The surface to be covered here has two parts: one face of a helix rich in glutamine and arginine, and beside it a loop that runs into a strand, where charged residues give way to greasy and aromatic ones. It belongs to an excisionase from Leptotrichiaceae, possibly a single domain of it, and the binder is an antibody Fv with a heavy chain (HC) and a light chain (LC). Every structure and every verdict below comes from computation, not from a measurement at the bench, so whether any of these designs really binds is unknown.

The target's sequence: MKITLTVKEAAEFTKLGEQQIRVGLQRKILPFGIAIGKPSKTRKDFIVYRYHIPIKKVEDYMGIKYDDYLKNIV

The starting antibody: VH: QVQLQESGPGLVKPSETLSLTCTVSGFSISGYDWSWIRQPPGKGLEWIGYISYDGSTYFHSPLKSRVTISVDTSKNQFSLKLSSVTAADTAVYYCAKISFRVGDSDEVPIQKAYWGQGTLVTVSS VL: DIQMTQSPSSLSASVGDRVTITCRASENIYDLLAWYQQKQGKAPKLLLYAADSLEDGVPSRFSGSGSGTDYTLTISSLQPEDFATYFCQHYFNKPPTFGQGTKLEIK

Predicted complex (target, then binder):
């Protein structure tokens, strides 16, 4: 059972840009997920971010169910 | 303390090769991106090119055919060569540690720029 | 390449004034913007990074704002030592490019 979205899936669902979502989660502007950063293993002075985007939070933001959204594009 | 110091000839004849070395102290050169930047007298900053943490290089397009940047990790140094110089290449040359994002990656730079003090190179007969 | 355009090219102001310098990128740089101060005969000094993050040791009268393509540097109360040229620089992708600079002169 799918419970989270990737940044790409969230961008497609919300019509926001992928980088807009990344920055919005990093700066805590967007309400539907979090950005988790840790130091890069290979590039010193870089942070690697991973994102946790619960489908339920994106649905609350959009006011529609993700499954209903998928039916309308397939 | 982290320091970058440019070294090389201050005077270069037209058509010859400008050659500079940046010595990095207080900081390992490995794992970072290293840039050369120049500033003609009374003018703005022009990024020349960089050598990346993985050894790849990128050069400002108008200079690309004349530029070589290399690294010597055993000496903690990186170098600039600019061939076939003219009076237009007269500038203060800076070495710098400047990080930047590559593509759509999830790696985001923490910008902690460090600059050398600069060295004037004059191209004159 | 992303082009960085600063405004104004120069300005004169008095000690104590609030000064604002703007920087426009030709495309969205997602807050990956640095501001530098360069005094005559010296290397540029990093003031701010990530659009609004103050570098260690930089006085709190310096601040940054903006997003997307439009960014500003503000000096809340100008001091005599702030007479310099200011550059913005993006580091969103390669090549990292600079604005043309803003020369700040004290009246």
């Amino acid at each position: 059972m799918k419970i989270t979205l990737t940044v790409k899936e969230a961008a497609e669902f919300t019509k926001l840009g992928e980088q807009q979502i990344r920055v919005g989660l990093q700066r805590k502007i967007l309400p539907f997920g979090i950005a988790i950063g840790k130091p890069s293993k290979t590039r010193k002075d870089f942070i690697v971010y991973r994102y946790h985007i619960p489908i339920k939070k994106v649905e609350d933001y959009m006011g529609i169910k993700y499954d209903d959204y998928l039916k309308n594009i397939v | 303390q982290v320091q970058l110091q440019e070294s090389g000839p201050g005077l270069v004849k037209p058509s010859e090769t400008l050659s500079l070395t940046c010595t990095v102290s207080g900081f390992s050169i490995s794992g970072y991106d290293w840039s050369w930047i120049r500033q003609p007298p009374g003018k703005g900053l022009e990024w020349i090119g960089y050598i990346s943490y993985d050894g790849s290089t990128y050069f400002h397009s108008p200079l690309k055919s004349r530029v070589t940047i290399s690294v010597d990790t055993s000496k903690n140094q990186f170098s600039l060569k600019l061939s076939s110089v003219t009076a237009a290449d007269t500038a203060v040359y800076y070495c710098a540690k400047i990080s930047f994002r590559v593509g759509d990656s999830d790696e985001v730079p923490i910008q902690k720029a460090y600059w050398g003090q600069g060295t004037l190179v004059t191209v004159s007969s | 390449d992303i082009q960085m355009t600063q405004s104004p090219s120069s300005l004169s102001a008095s000690v104590g004034d609030r000064v604002t310098i703007t920087c426009r990128a030709s495309e969205n740089i997602y807050d990956l913007l640095a501001w530098y101060q360069q005094k005559q005969g010296k290397a540029p000094k990093l003031l701010l990074y990530a659009a609004d993050s103050l570098e260690d040791g930089v006085p709190s009268r310096f601040s940054g704002s903006g997003s997307g393509t439009d960014y500003t540097l503000t000096i809340s109360s100008l001091q005599p030592e702030d007479f310099a040229t200011y550059f913005c620089q993006h580091y969103f992708n390669k090549p990292p490019t600079f604005g043309q600079g803003t020369k700040l002169e004290i009246k």

Residues are counted straight along each chain, not by an antibody numbering scheme. On the target, the helix offers Gln19, Gln20, Arg22, Val23, Gln26 and Arg27; the loop offers Thr42, Arg43, Lys44 and Asp45; the strand continues with Phe46, Ile47, Val48 and Tyr49. How does the starting antibody meet them? The LC sits over the helix, with Asp31 and Asp52 both paired to target Arg27. The HC takes the loop and strand, mostly through its long third loop, CDR-H3. This antibody is the first incumbent, and each mutant is judged against the incumbent of its moment.

What happens if a valine in the middle of CDR-H3 becomes a much larger aromatic, HC Val102Phe? The edit is predicted to be very harmful, and the incumbent stays. Val102 only grazes target Arg43, and with Phe102 the model can no longer place the complex with confidence. So little contact was there to lose that the contacts don't explain the size of the fall. The added bulk may be hard for the loop to accommodate, but that is only an inference.

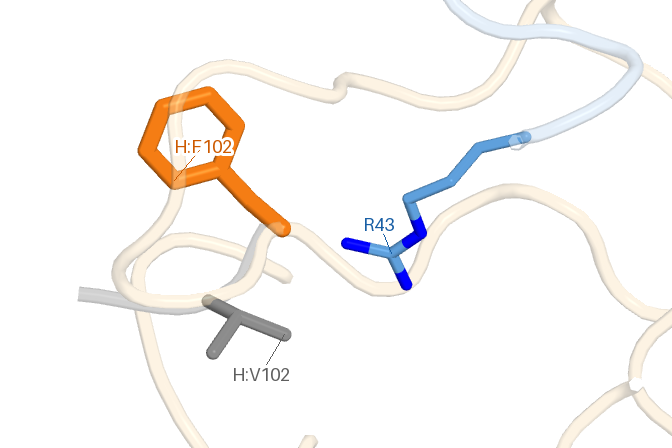
HC Val102Phe laid onto the earlier design's pose, near target Arg43, with the old side chain in gray, the new one in orange and the target's residue in blue. These views use one predicted model apiece and draw its polar contacts as dashes; only those that persist from model to model count as bonds in the text.

Further along the same loop, what if a charged residue becomes a small polar one, HC Glu107Thr? This mutant is predicted to be neutral: no better, no worse, so the incumbent is kept. Glu107 has a salt bridge to target Arg43, a hydrogen bond to Ser40, and packing against Arg43, Phe46 and Val48. Thr107 keeps only the packing on Phe46. A long list of contacts, then, need not mean a large contribution; perhaps the charge pair gains little over leaving both partners in water.

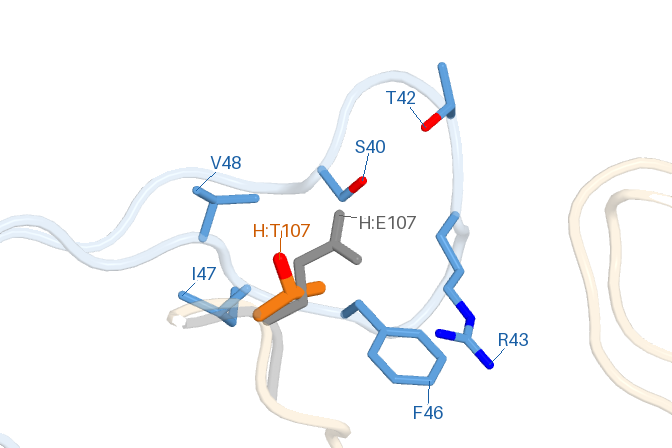
HC Glu107Thr, with target Ser40, Thr42, Arg43, Phe46, Ile47 and Val48.

Can two CDR-H3 edits work together, HC Asp104Tyr + Val108Ile? Predicted affinity is lower, and neither edit is carried forward. Ile108 reproduces everything Val108 did: the backbone pairing with target Ile47 and the packing on Tyr49. Position 104 does change, since Asp104 lies near target Arg22 while Tyr104 leans on Gln19 instead. Losing a negative charge beside an arginine is a plausible cause, but the edits were made together and neither can be blamed alone.

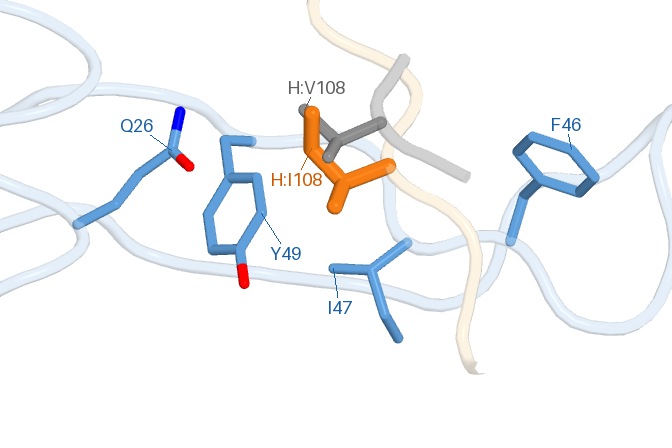
HC Val108Ile, with target Gln26, Phe46, Ile47 and Tyr49.

What if a compact, nonpolar residue near the end of CDR-H3 becomes long and charged, HC Pro109Arg? The edit is predicted to be very harmful, so Pro109 remains. In the incumbent, Pro109 rests against target Phe46. For Arg109 the model finds no placement it trusts. An inference that fits is that a charged side chain is a poor substitute where a small nonpolar one meets an aromatic ring.

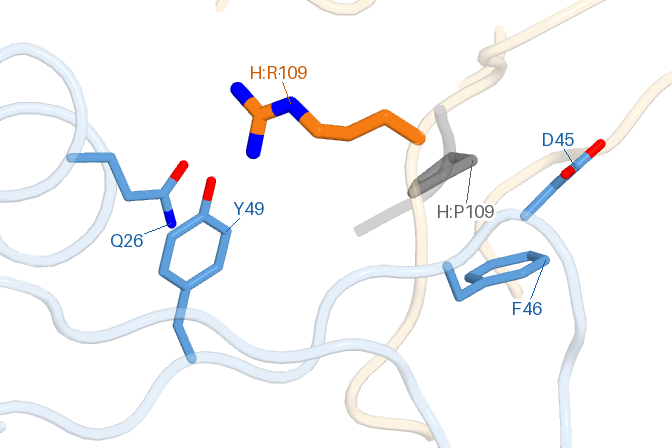
HC Pro109Arg laid onto the earlier design's pose, with target Gln26, Asp45, Phe46 and Tyr49.

And if an aromatic in CDR-H3 is traded for a smaller, branched aliphatic, HC Phe100Ile? This one is predicted to be helpful, and the mutant becomes the new incumbent, carrying Ile100 into what follows. Yet the contacts look the same before and after: Phe100 and Ile100 each come only marginally close to target Arg43 and Phe46. The interface offers no explanation for the gain. The benefit may lie within the antibody's own loop, though nothing here shows that.

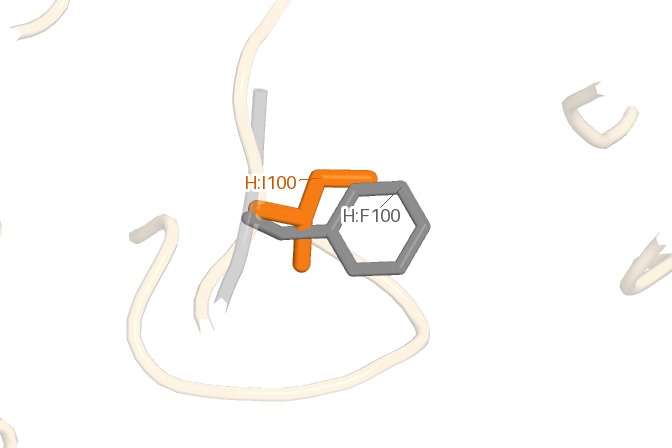
HC Phe100Ile, with no target residue close enough to be drawn.

Now to the first and second HC loops: what does HC Gly31Gln + Tyr50Trp do? Predicted affinity is lower, and the incumbent holds. Gly31 pairs backbone to backbone with target Lys44; Gln31 gives that up and merely packs against the lysine. The neighboring backbone hydrogen bond from Ser30 to Lys44 disappears too. Residue 50 has no steady contact with the target as either tyrosine or tryptophan. The losses around Lys44 are the likelier reason, although the pair was never separated.

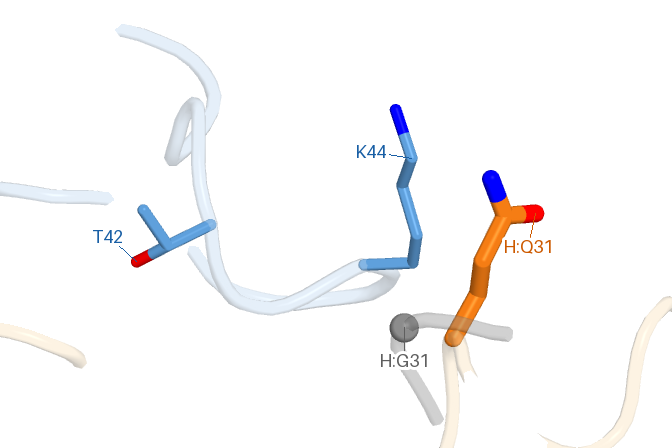
HC Gly31Gln, with target Thr42 and Lys44.

Does an edit already seen behave differently on a new background? Here is HC Glu107Thr again, this time alongside Ile100. Once more it is predicted to be harmless, with no real change, and Glu107 stays in the incumbent. The salt bridge to target Arg43 and the hydrogen bond to Ser40 go, as before, and the packing on Phe46 survives. One thing is new: nearby Ser105 now touches target Arg22. That extra contact brings no visible gain.

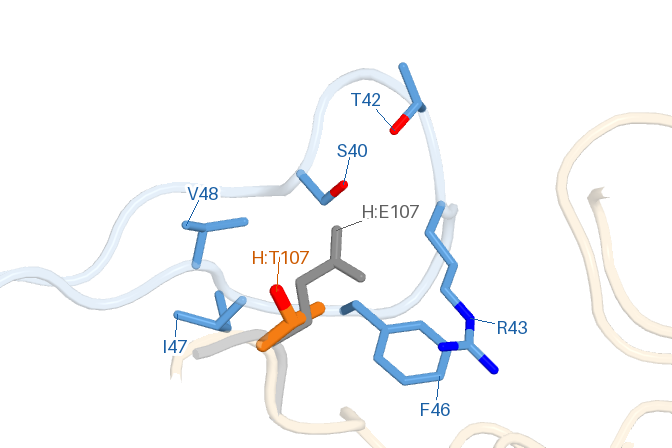
HC Glu107Thr in the Ile100 background, with target Ser40, Thr42, Arg43, Phe46, Ile47 and Val48.

How much rests on a tyrosine in the first HC loop, if it shrinks to a threonine, HC Tyr32Thr? A great deal, it seems: the mutant is predicted to be very harmful and is not adopted. Tyr32 lies against target Lys44 and Asp45, and with Thr32 the modelled complex loses its confident placement. Threonine has no aromatic ring and far less surface to lay over those two residues, which probably matters here.

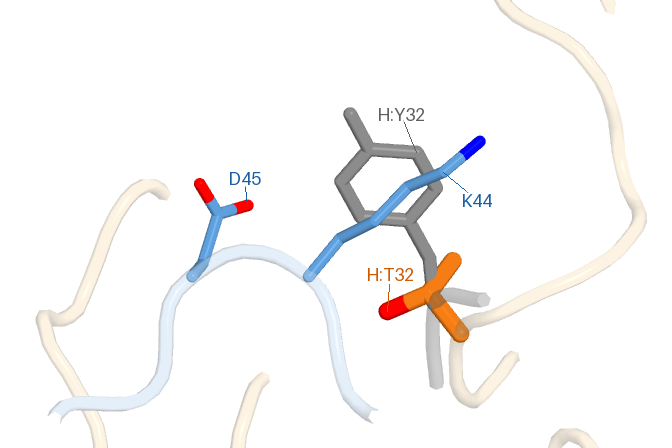
HC Tyr32Thr, with target Lys44 and Asp45.

What about a much gentler trim, a single carbon, HC Ile110Val? The edit is predicted to make no difference, and the incumbent is retained. Both residues keep the backbone pairing with target Asp45 and the packing on Ile47; only the side chain's touch on Asp45 is lost. Valine is still branched and greasy, which is probably enough beside an isoleucine.

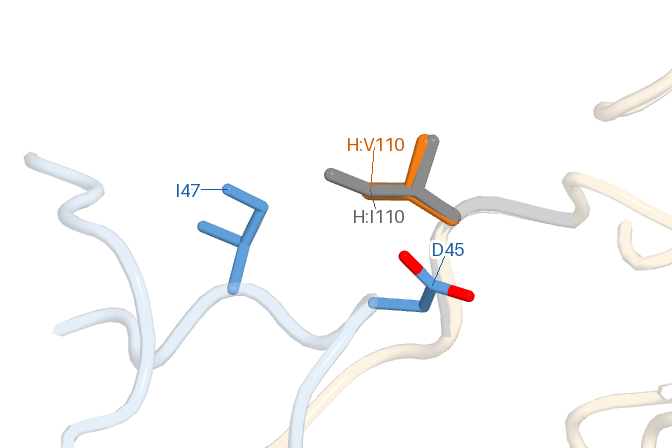
HC Ile110Val, with target Asp45 and Ile47.

Two charged positions come next: what does HC Ser30Asp + Lys97His do? Predicted affinity is much lower, and both edits are dropped. Residue 30 holds target Lys44 through its backbone, and Asp30 still does so. Lys97, however, has a salt bridge to target Asp45, which His97 replaces with a hydrogen bond. Histidine is mostly uncharged at neutral pH, so a weakened charge pair is a reasonable suspicion. Still, Asp30 was never tested by itself and might share the blame.

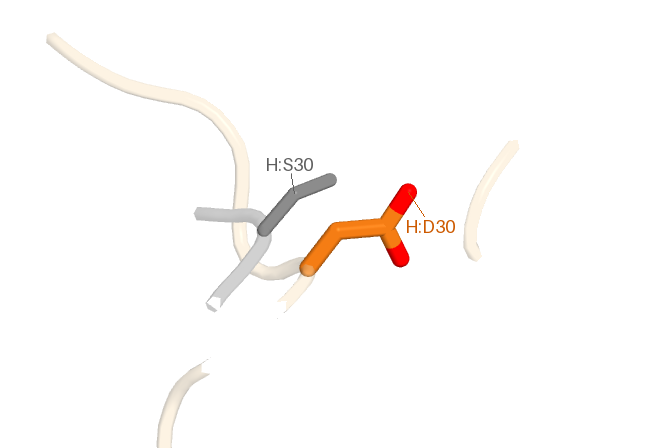
HC Ser30Asp, with no target residue close enough to be drawn.

What if both chains change where they meet the helix, HC Asp106Tyr + LC Tyr30Ala? The mutant is predicted to be harmful, and the incumbent stands. Asp106 makes a salt bridge to target Arg22 and a backbone pairing with Tyr49; Tyr106 has neither, and only skims the strand. In the LC, Tyr30 packs on Gln19 and Val23, while Ala30 reaches only Gln19. Each edit costs contacts, so the drop is unsurprising, but how it divides between them is unknown.

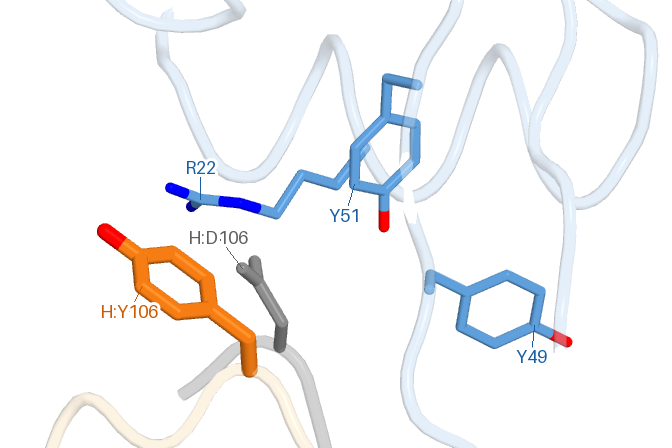
HC Asp106Tyr, with target Arg22, Tyr49 and Tyr51.

Is the ring of Tyr32 enough without its hydroxyl? The test comes with a partner: HC Tyr32Phe + Ser99Asp. It is predicted to be very harmful, and neither edit is kept. Phe32 still packs on target Lys44 but loses Asp45. Asp99 goes on touching Phe46, as Ser99 did, but now sets a negative charge close to target Asp45. Like charges repel, which makes Asp99 a natural suspect; the loss of the hydroxyl can't be ruled out, so the question about the ring stays open.

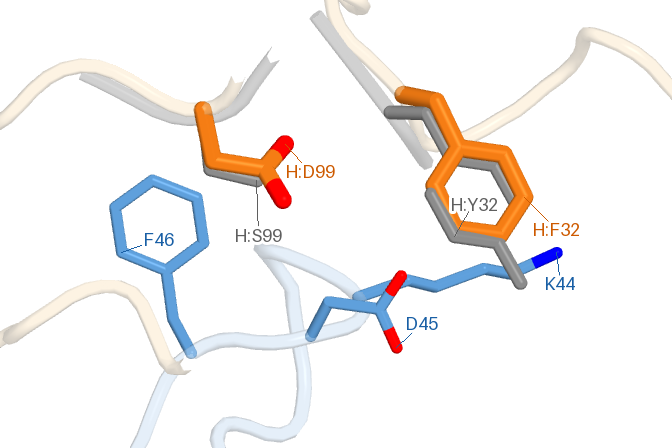
HC Tyr32Phe and Ser99Asp, with target Lys44, Asp45 and Phe46.

On the LC side, can an aromatic replace an acid facing an arginine, LC Asp52Tyr? Predicted affinity is lower, and Asp52 is kept. Its salt bridge to target Arg27 gives way to a hydrogen bond and packing on the same arginine. Nearby, LC Asp31 loses its packing on Arg27 as well. Tyr52 touches more but carries no charge, and the likely lesson is that this arginine prefers a negative partner.

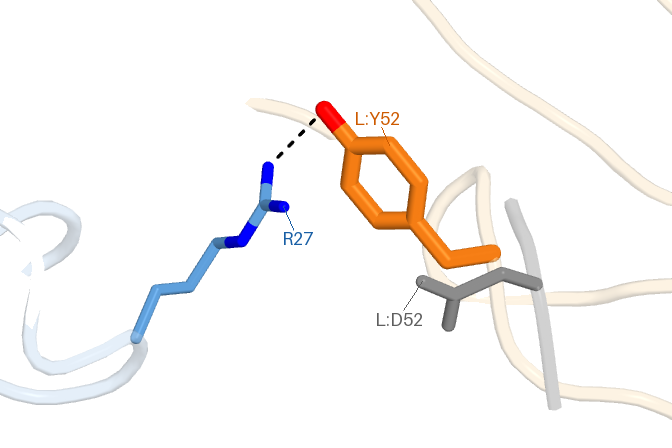
LC Asp52Tyr, with target Arg27.

Glu107Thr has twice made no difference alone. What if it arrives with a neighbor, HC Ser105Ala + Glu107Thr? Now the mutant is predicted to be helpful, and it becomes the incumbent, adding Ala105 and Thr107 to Ile100. Ala105 packs on target Arg22, which Ser105 did not steadily do in the previous incumbent. Thr107 keeps only Phe46, as before, and the backbone of Val102 gains a hydrogen bond to Arg43. Since Thr107 alone was neutral on this same background, Ala105 seems to matter, either by itself or only in this company; it was never tried alone.

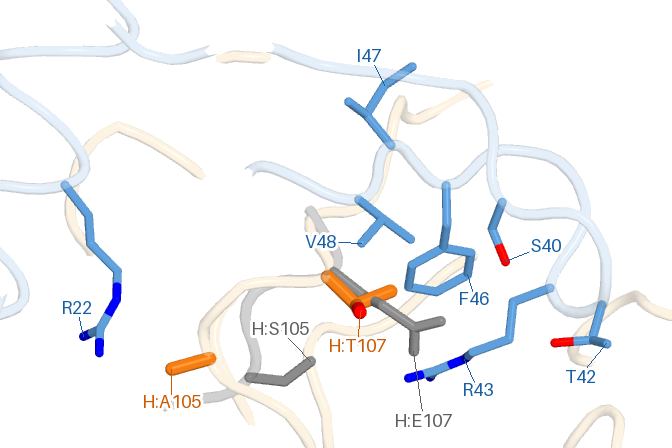
HC Ser105Ala and Glu107Thr, with target Arg22, Ser40, Thr42, Arg43, Phe46, Ile47 and Val48.

If position 107 tolerates threonine, would it welcome something greasier, while an LC acid grows by one carbon: HC Thr107Leu + LC Asp31Glu? The pair is predicted to be harmful, and the incumbent keeps Thr107 and Asp31. Leu107 does add target Val48 to its packing on Phe46. But Glu31 loses the salt bridge to Arg27, keeping only packing, and the backbone hydrogen bond from HC Val102 to Arg43 vanishes. The lost charge pair is a fair explanation, though not an isolated one.

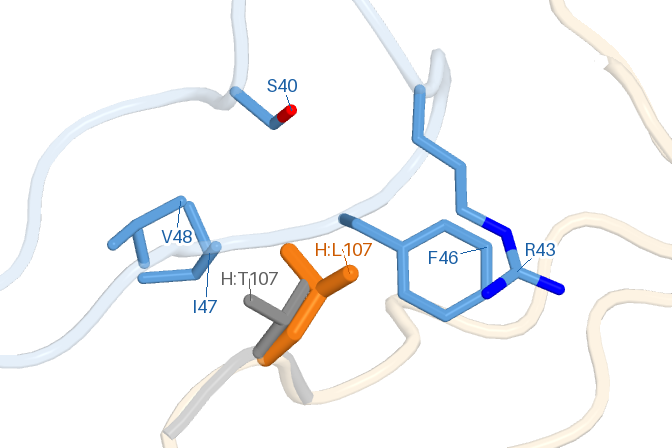
HC Thr107Leu, with target Ser40, Arg43, Phe46, Ile47 and Val48.

Back to the LC over the helix: what if its aromatic gets larger while a second aromatic turns polar, LC Tyr30Trp + Phe92Gln? Predicted affinity is higher, and both edits join the incumbent. Trp30 packs on Gln19 and Val23, as Tyr30 did, and adds Gln20. Residue 92 has no steady target contact in either form. HC Tyr53 also picks up Thr42. The broader aromatic surface of Trp30 is the simplest reading, but Gln92 came with it and may have helped.

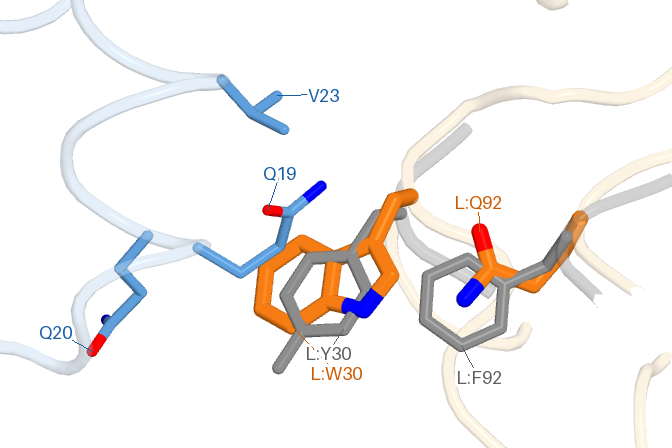
LC Tyr30Trp and Phe92Gln, with target Gln19, Gln20 and Val23.

Would a tryptophan do as much in the second HC loop, at HC Ser52Trp? No: this edit is predicted to be very harmful, and Ser52 is retained. Ser52 only brushes target Arg43, and Trp52 finds no steady contact at all. The whole modelled pose shifts, and HC Tyr53 loses its packing on both Thr42 and Arg43. Bulk where a small residue sits is the probable culprit.

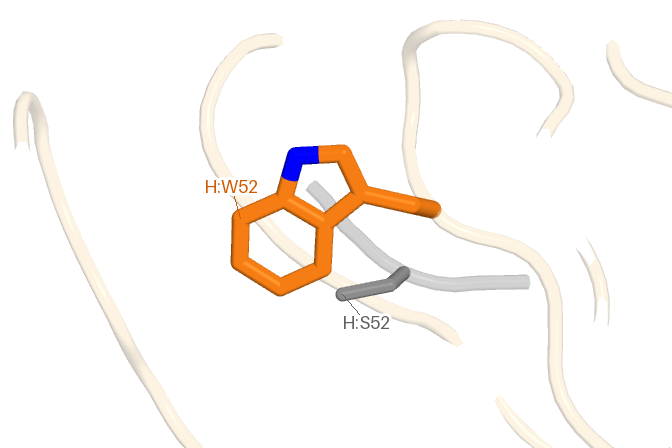
HC Ser52Trp, with the old binder laid onto the new pose and no target residue close enough to be drawn.

So where does this leave us? The last incumbent is the overall best, and its predicted affinity is far higher than the starting antibody's. It carries HC Phe100Ile, Ser105Ala and Glu107Thr, with LC Tyr30Trp and Phe92Gln.

The final design: VH: QVQLQESGPGLVKPSETLSLTCTVSGFSISGYDWSWIRQPPGKGLEWIGYISYDGSTYFHSPLKSRVTISVDTSKNQFSLKLSSVTAADTAVYYCAKISIRVGDADTVPIQKAYWGQGTLVTVSS VL: DIQMTQSPSSLSASVGDRVTITCRASENIWDLLAWYQQKQGKAPKLLLYAADSLEDGVPSRFSGSGSGTDYTLTISSLQPEDFATYFCQHYQNKPPTFGQGTKLEIK

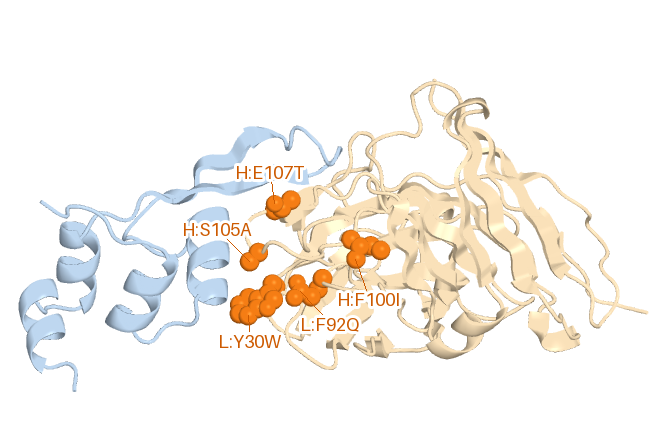
The whole final complex, with the target in pale blue, the binder in pale orange, and the side chains that differ from the start as orange spheres.

What, then, does this target want from a binder? The predictions favor answering its charges with opposite ones. Target Arg27 is best met by aspartates at LC 31 and 52: tyrosine at 52 lowers the prediction by itself, and glutamate at 31 appears only in a losing pair. Arg22 is paired with HC Asp106, and Asp45 with HC Lys97, though replacements at both were tested only in company. Yet not every salt bridge pays, since HC Glu107 can become threonine at no predicted cost.

Around target Lys44 and Asp45, the predictions favor keeping HC Tyr32, whose loss to threonine is severe, and probably the small Gly31, whose backbone pairs with the lysine. Along the strand, they favor compact nonpolar side chains: Pro109 against Phe46, and isoleucine or valine at 110 beside Ile47. Over the helix, a broad aromatic at LC 30 looks best, with tryptophan ahead of tyrosine, if Gln92 isn't the hidden cause.

What is to be avoided? Bulk at HC 102 and 52, a long charged side chain at HC 109, and probably a negative charge at HC 99, close to target Asp45. And a caution to finish: Ile100 helps without any visible change in contact, so a list of contacts is a guide to these predictions, not a full account of them.